# Shaping a minibinder against an acyl carrier protein

The target was a protein from Burkholderiaceae annotated as an acyl carrier protein, possibly a single domain of it. Its site comprised a short strand with exposed backbone, hydrophobic loop residues around it, and glutamates at either end.

Target sequence: MAAPSFVYTISCVAKTLGEPEDWLDELASMNLEPEDGCLGIIDDLDVRAEQLVSITAFTDSGIEALKELVAEVKRQSGGTGSAG

Starting binder, 94 residues: SARRRVLMSIEKQFMQIVRYLRKEIGEEAYERIRRRAERILERLRAAPEASEELMDELEELLEELVREAGGDPIAIRLLKQFKALKEIYLRLPN

A model of the two together, with the target as the first chain:
């Protein structure tokens, strides 16, 4: 049985991962692409054209890619300056 | 301007769908579609009076792409967003 395909907003993902939303959004924007499952969606199409906003959102694969990216960034930060 | 901002959003949404489906269509097809889209967008910027016809061309290209990719539900959702942006753009003054 095929499951419905969902996208999850950056706010939802940040809450789930326990990471700051703005940090994750910047990290994803700098490193992930639509091919990875990192997409921009327009949350509200009933606003005026000047108020249209793209919100970062992820597929299931995009969330997994983001988790790996977060872990890698933390490993690099934790390993900086190690002698051994 | 509002019209220019919506056009930038349309360009972004178009390329997002193409990139999301890149692996399913292959690199050669991806490059062909990207170049076709860029030519249409250049014409749209240069000749706003033909904008409905040019937007219809972009929409047809995306519909063919989504069908060739097997009707991916996320791509269909993104196509719906593209169609909504097209309608907003066409209502705005030149």
């Amino acid at each position: 049985m095929a499951a419905p395909s969902f996208v999850y907003t950056i706010s939802c993902v940040a809450k789930t991962l326990g990471e700051p939303e703005d940090w994750l959004d910047e990290l994803a924007s700098m490193n992930l692409e639509p091919e990875d499952g990192c997409l921009g969606i327009i949350d509200d199409l009933d606003v005026r054209a000047e108020q249209l906003v793209s919100i970062t959102a992820f597929t299931d694969s995009g969330i997994e890619a983001l988790k790996e990216l977060v872990a890698e960034v933390k490993r690099q930060s934790g390993g900086t300056g190690s002698a051994g | 301007s509002a019209r220019r901002r919506v056009l930038m959003s349309i360009e972004k949404q178009f390329m997002q769908i193409v990139r999301y489906l890149r692996k399913e269509i292959g690199e050669e097809a991806y490059e062909r579609i990207r170049r076709r889209a860029e030519r249409i967008l250049e014409r749209l910027r240069a000749a706003p009076e033909a904008s409905e016809e040019l937007m219809d061309e972009l929409e047809e290209l995306l519909e063919e792409l989504v069908r060739e990719a097997g009707g991916d539900p996320i791509a269909i959702r993104l196509l719906k967003q593209f169609k909504a942006l097209k309608e907003i753009y066409l209502r705005l003054p030149n």

All structures and binding outcomes here were computational estimates, and none was measured.

The binder met the site mainly with helices 1 and 4. Each trial altered the working design, meaning the best so far, and substitutions were carried forward only when predicted binding improved.

## The central strand and its surroundings

In trial 1, giving the binder Gln16Asp was predicted to weaken binding. On helix 1, Gln16 had rested against target Pro34, Leu39 and Gly40 and hydrogen-bonded to the Gly40 backbone. The shorter aspartate reached only Pro34, and binder Gln13 also lost its bond to Gly40, suggesting a poorer grip on the strand.

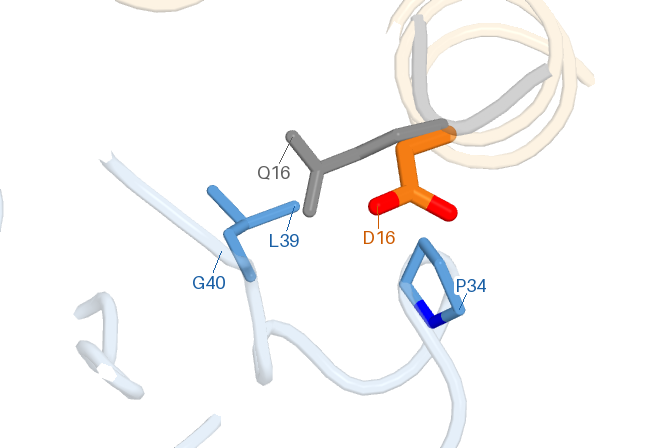
Gln16Asp beside target Pro34, Leu39 and Gly40, with the old side chain gray, the new one orange and target residues blue. Here and below, any dashes link polar atoms that lie close in one sampled model; some don't hold up in repeat predictions, and the text doesn't count them.

Trial 2 paired Arg5Leu with Leu78Pro and left the modelled hold far looser. Binder Arg5 had bonded to the backbone of target Glu50, and Leu78 had touched target Leu39, but the variant could not be placed reliably. Proline may have disrupted helix 4, although neither substitution was tested alone.

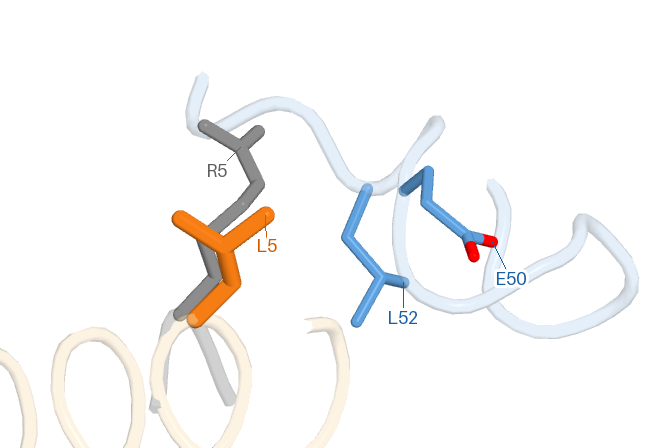
Arg5Leu, laid onto the earlier design's pose, near target Glu50 and Leu52.

When Leu41Phe was introduced in trial 3, predicted binding held about steady. Neither side chain at this helix 2 position made lasting contact with the target. Binder Arg5 and Gln13 lost their hydrogen bonds to the target backbone, apparently at little cost.

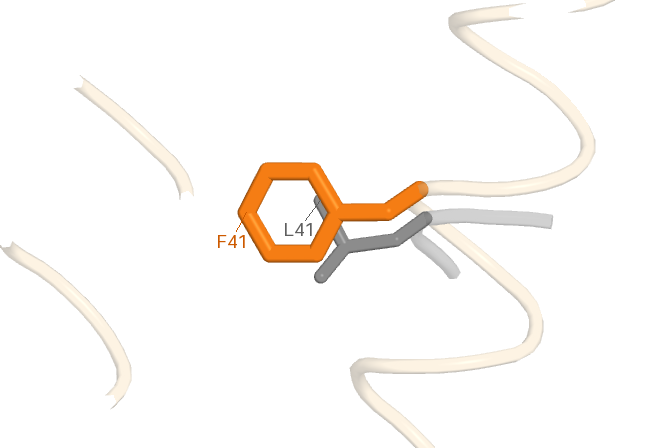
Leu41Phe, with no target residue near enough to draw.

## The face of helix 4

Under Leu85Lys, in trial 4, computed affinity fell sharply. The leucine had lain against target Ile42, and with lysine no dependable arrangement emerged. A charge was probably costly to bury beside this hydrophobic loop residue.

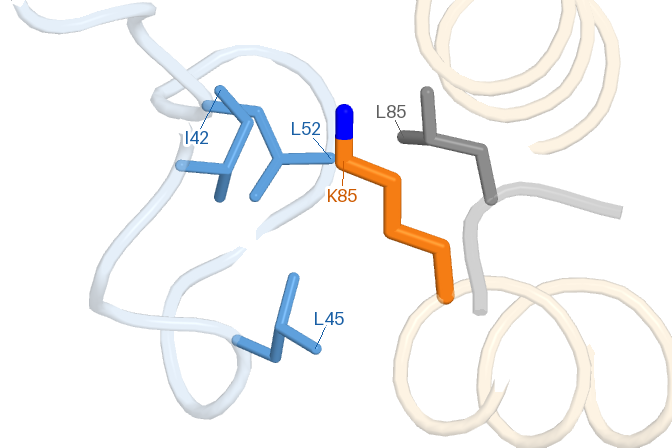
Leu85Lys with target Ile42, Leu45 and Leu52.

Given Gln81Asn in trial 5, the binder was expected to bind worse. Asparagine kept the hydrogen bond to the backbone of target Ile42 but, being one methylene shorter, gave up glutamine's packing against target Ile41 and Ile42. Binder Arg5 also lost its bond. Length seemed to matter alongside the amide.

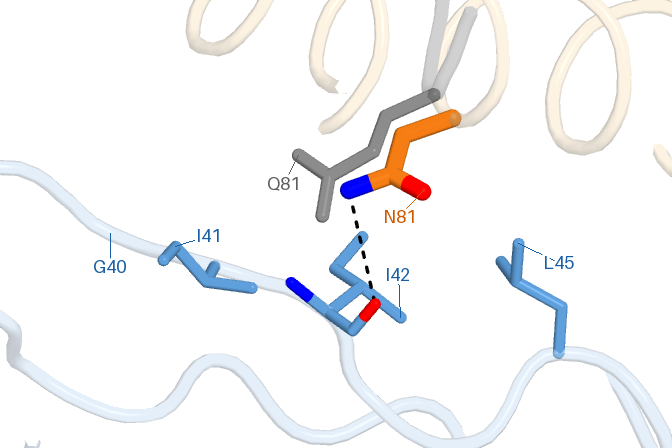
Gln81Asn with target Gly40, Ile41, Ile42 and Leu45.

Arg77Pro, in trial 6, left the predicted hold looser. Arginine had only grazed target Val7 and Ile41, whereas proline settled against target Phe6. Proline lacks the backbone hydrogen that helices use for bonding, and strain in helix 4 may have outweighed the new contact.

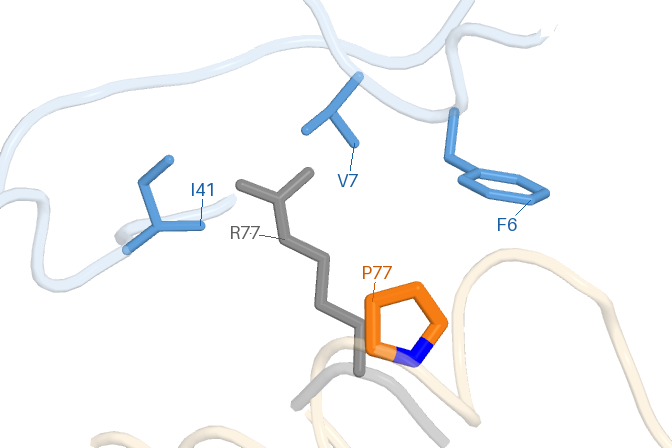
Arg77Pro with target Phe6, Val7 and Ile41.

Introducing Ala84Leu in trial 7 gave roughly unchanged modelled binding. Alanine had fitted against target Leu45, while leucine merely brushed target Asp44, and binder Gln13 lost its bond to the strand. The extra bulk evidently found nothing to fill.

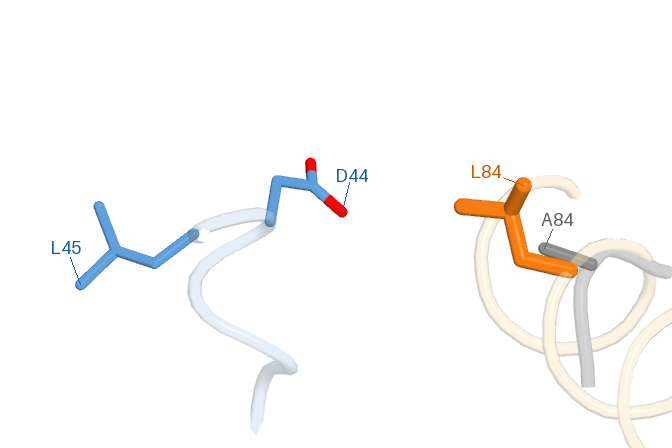
Ala84Leu with target Asp44 and Leu45.

## Along helix 1

Under Gln16Asn, in trial 8, predicted affinity moved downward. Asparagine still touched and bonded to target Gly40 but no longer reached Pro34 or Leu39. Binder Arg5 and Gln13 lost their hydrogen bonds, and Gln81 slipped off target Ile41. Keeping the amide was apparently not enough.

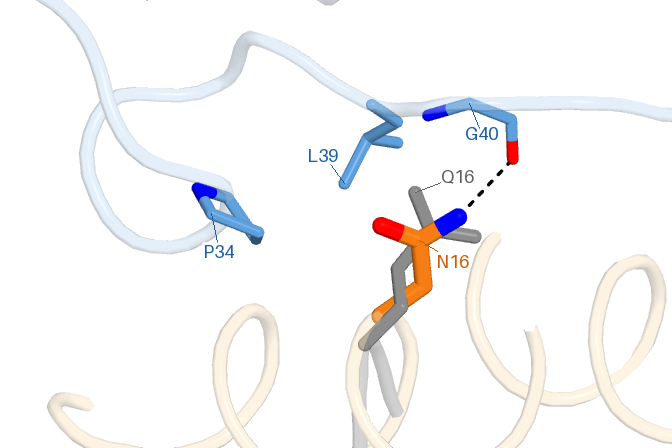
Gln16Asn with target Pro34, Leu39 and Gly40.

With Ala2Met in trial 9, the binder was predicted to bind much as before. Methionine retained alanine's contact with target Glu50 and added Ala49, while binder Arg5 lost its bond to Glu50. These peripheral changes may have cancelled or simply mattered little.

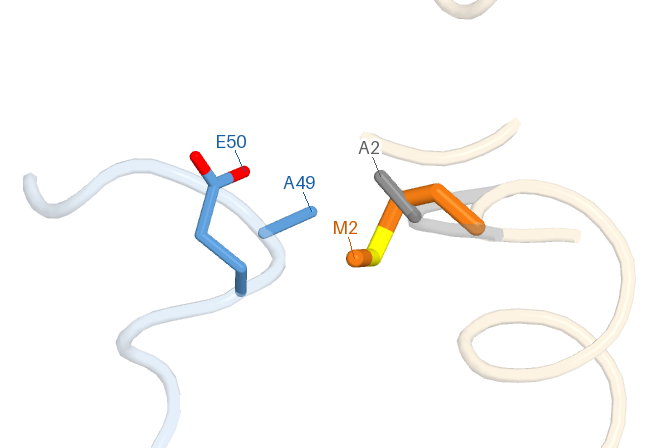
Ala2Met with target Ala49 and Glu50.

Arg5Asn, in trial 10, left the computed hold about as it was. The hydrogen bond moved from the backbone of target Glu50 to that of Ala49, suggesting that neither arginine's length nor its charge was needed.

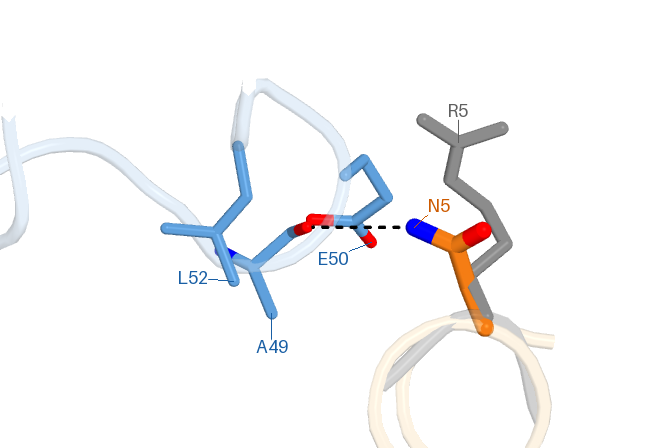
Arg5Asn with target Ala49, Glu50 and Leu52.

When trial 11 introduced Gln16Leu, the prediction was much looser binding. Glutamine's contacts with target Pro34, Leu39 and Gly40 gave way to an uncertain placement of the binder. Leucine's side chain cannot hydrogen-bond, so it plausibly left the Gly40 backbone without a partner.

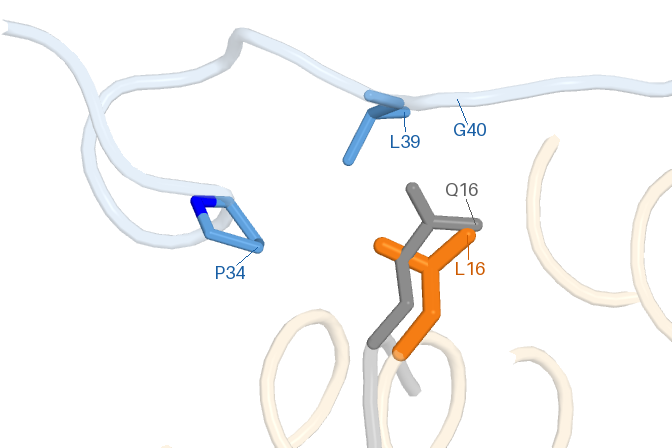
Gln16Leu with target Pro34, Leu39 and Gly40.

## Where both helices faced the strand and loops

Under Lys83Leu, in trial 12, predicted affinity hardly moved. Neither residue at this helix 4 position engaged the target consistently, which probably explained why losing the charge was tolerated.

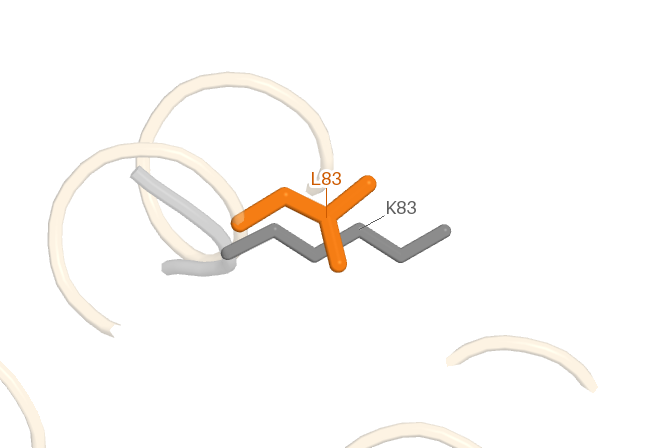
Lys83Leu, with no target residue near enough to draw.

Given Leu78Phe in trial 13, the binder was expected to bind better, and this became the working design. Leucine had touched only target Leu39, whereas the broader ring spanned Leu39 and Ile41, probably covering the strand's hydrophobic face more fully. Binder Tyr20 gained target Gly37 and Thr59, and binder Gln13 gained Ile42. The improvement came despite some losses, including the salt bridge from binder Arg22 to target Glu35.

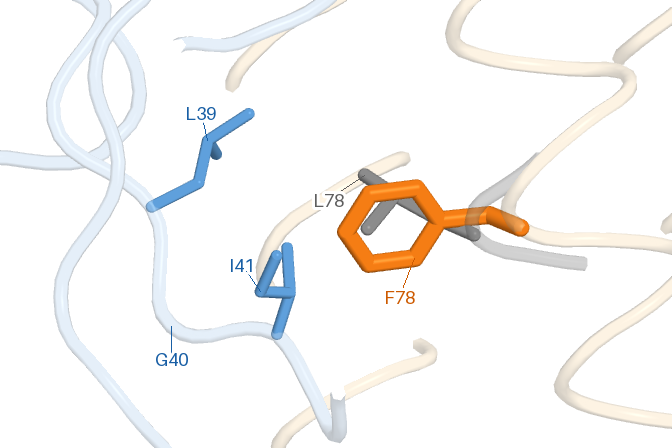
Leu78Phe with target Leu39, Gly40 and Ile41.

Gln16Val, in trial 14, left the modelled hold far looser than in the new working design. No trustworthy complex emerged. Short, branched and nonpolar, valine could presumably reproduce neither glutamine's reach to target Pro34 nor its bond to Gly40.

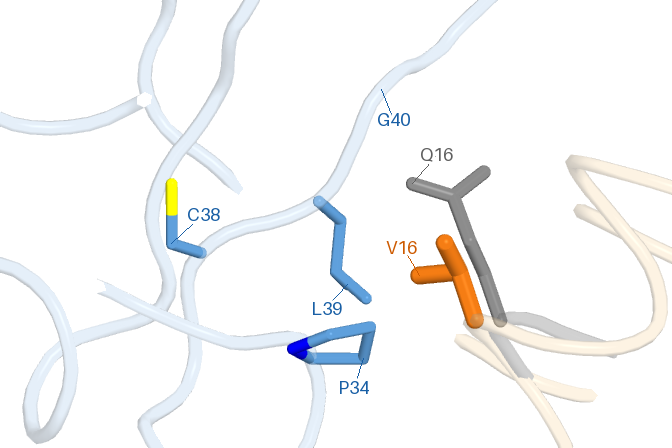
Gln16Val, laid onto the earlier design's pose, near target Pro34, Cys38, Leu39 and Gly40.

Introducing Ile74Leu and Leu85Ile together in trial 15 greatly weakened predicted binding. Binder position 74 traded target Phe6 and Thr59 for Val7, while position 85 kept target Leu45 but lost Ile42. Between them, binder Arg77 and Phe78 lost their contacts with the strand. Altered branching seemed enough to unseat helix 4, though the blame could not be assigned to either substitution.

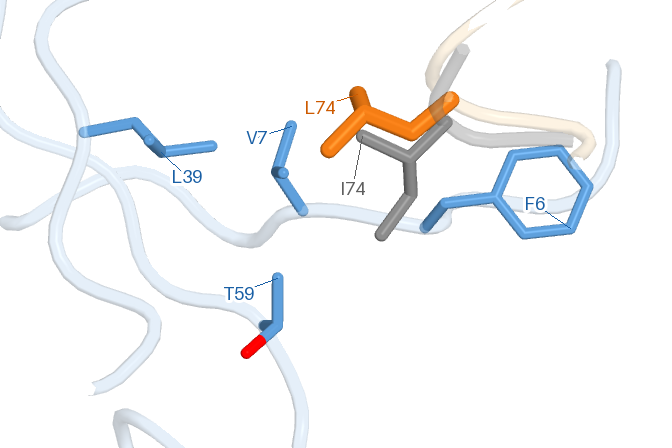
Ile74Leu with target Phe6, Val7, Leu39 and Thr59.

Under Ser9Ile with Gln16Asp, in trial 16, computed affinity moved upward, and both were carried forward. On helix 1, serine had scarcely reached target Ile42, whereas isoleucine nestled among Ile42, Leu52 and Val53. Binder Arg5 added a bond to the Leu52 backbone. This time Asp16 touched target Pro34 and Leu39 and bonded to the Gly40 backbone. Since aspartate alone had hurt in an earlier background, Ile9 was the likelier source of the gain, but it was never tested separately.

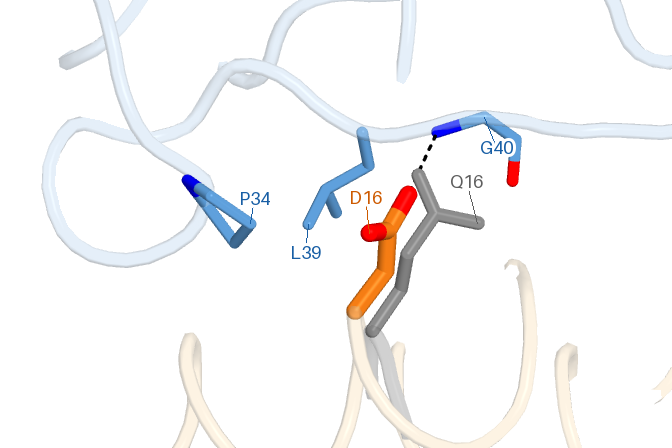
Gln16Asp with target Pro34, Leu39 and Gly40.

With Arg77Phe in trial 17, the binder was predicted to bind better, and the substitution was kept. Arginine had by then leaned on target Val7 alone. Phenylalanine bridged Val7 and Ile41, although binder Gln13 lost contact with the latter. An uncharged ring probably suited this greasy patch better.

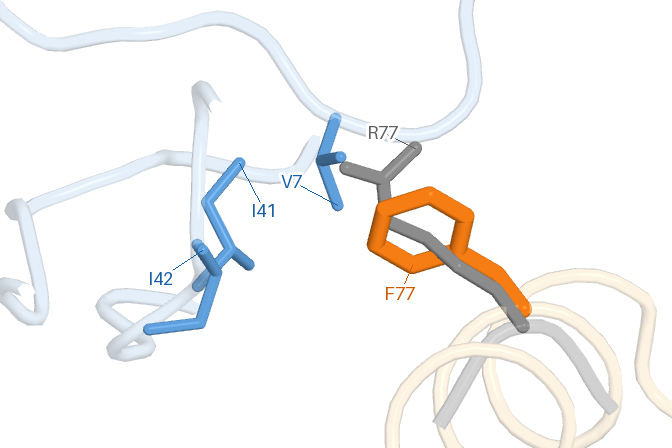
Arg77Phe with target Val7, Ile41 and Ile42.

Arg5Ala, in trial 18, left the predicted hold essentially unchanged, so arginine stayed. Alanine surrendered the bonds to the backbone of target Glu50 and Leu52 and made no lasting contact. Such edge bonds may have added little because water could replace them.

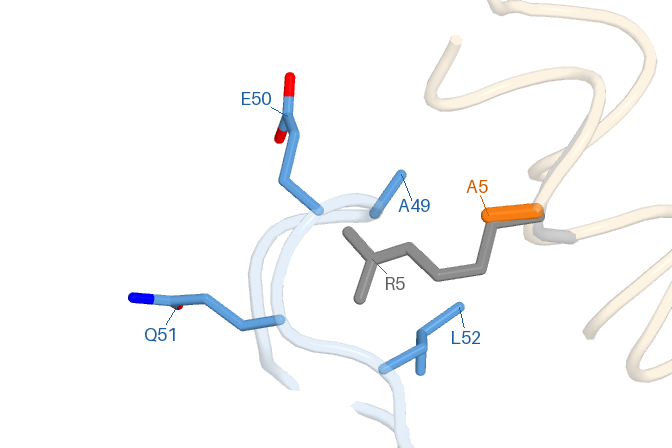
Arg5Ala with target Ala49, Glu50, Gln51 and Leu52.

When Asp16Met was introduced in trial 19, modelled binding loosened. Methionine lay against target Pro34, Leu39 and Gly40 but lacked aspartate's hydrogen bond. Binder Gln13 bonded to Gly40 instead, and binder Leu85 shifted from target Ile42 to Leu45. As with leucine and valine, a nonpolar side chain seemed a poor match for exposed backbone.

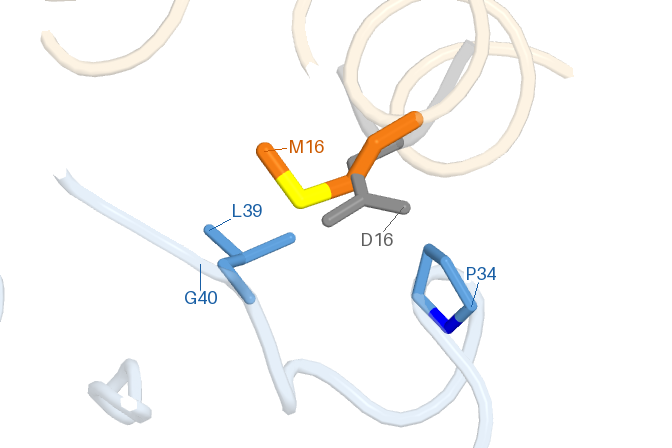
Asp16Met with target Pro34, Leu39 and Gly40.

## The whole interface

The best design came from trial 17 and carried Ser9Ile, Gln16Asp, Arg77Phe and Leu78Phe. It was predicted to bind far better than the start, with a confidently modelled interface.

Final sequence: SARRRVLMIIEKQFMDIVRYLRKEIGEEAYERIRRRAERILERLRAAPEASEELMDELEELLEELVREAGGDPIAIFFLKQFKALKEIYLRLPN

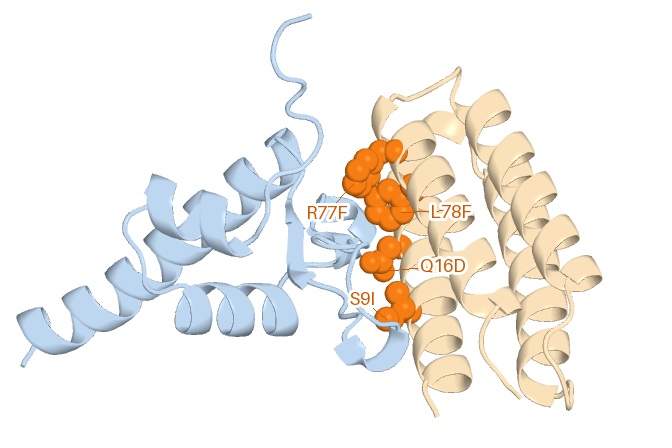
The final complex, with the target pale blue, the binder pale orange and side chains differing from the start as orange spheres.

The predictions favored hydrophobic cover over the target's strand and loops. Binder Phe77 and Phe78 spanned target Val7, Leu39 and Ile41, binder Ile9 and Leu85 met target Ile42, and binder Ile74 lay against target Phe6, Val7 and Thr59. Binder Tyr20 also covered target Leu39, and Arg19 formed salt bridges with target Glu33 and Glu35, though neither binder residue was varied.

Within that cover, the predictions favored polar side chains that both packed and bonded to the target backbone: glutamine at binder position 81, and glutamine or, alongside Ile9, aspartate at 16. Binder positions 2, 5, 41, 83 and 84 tolerated the single substitutions tried. The predictions argued against nonpolar residues at 16, asparagine at 16 or 81, lysine at 85, proline in helix 4, and swapping the branching at 74 and 85 together.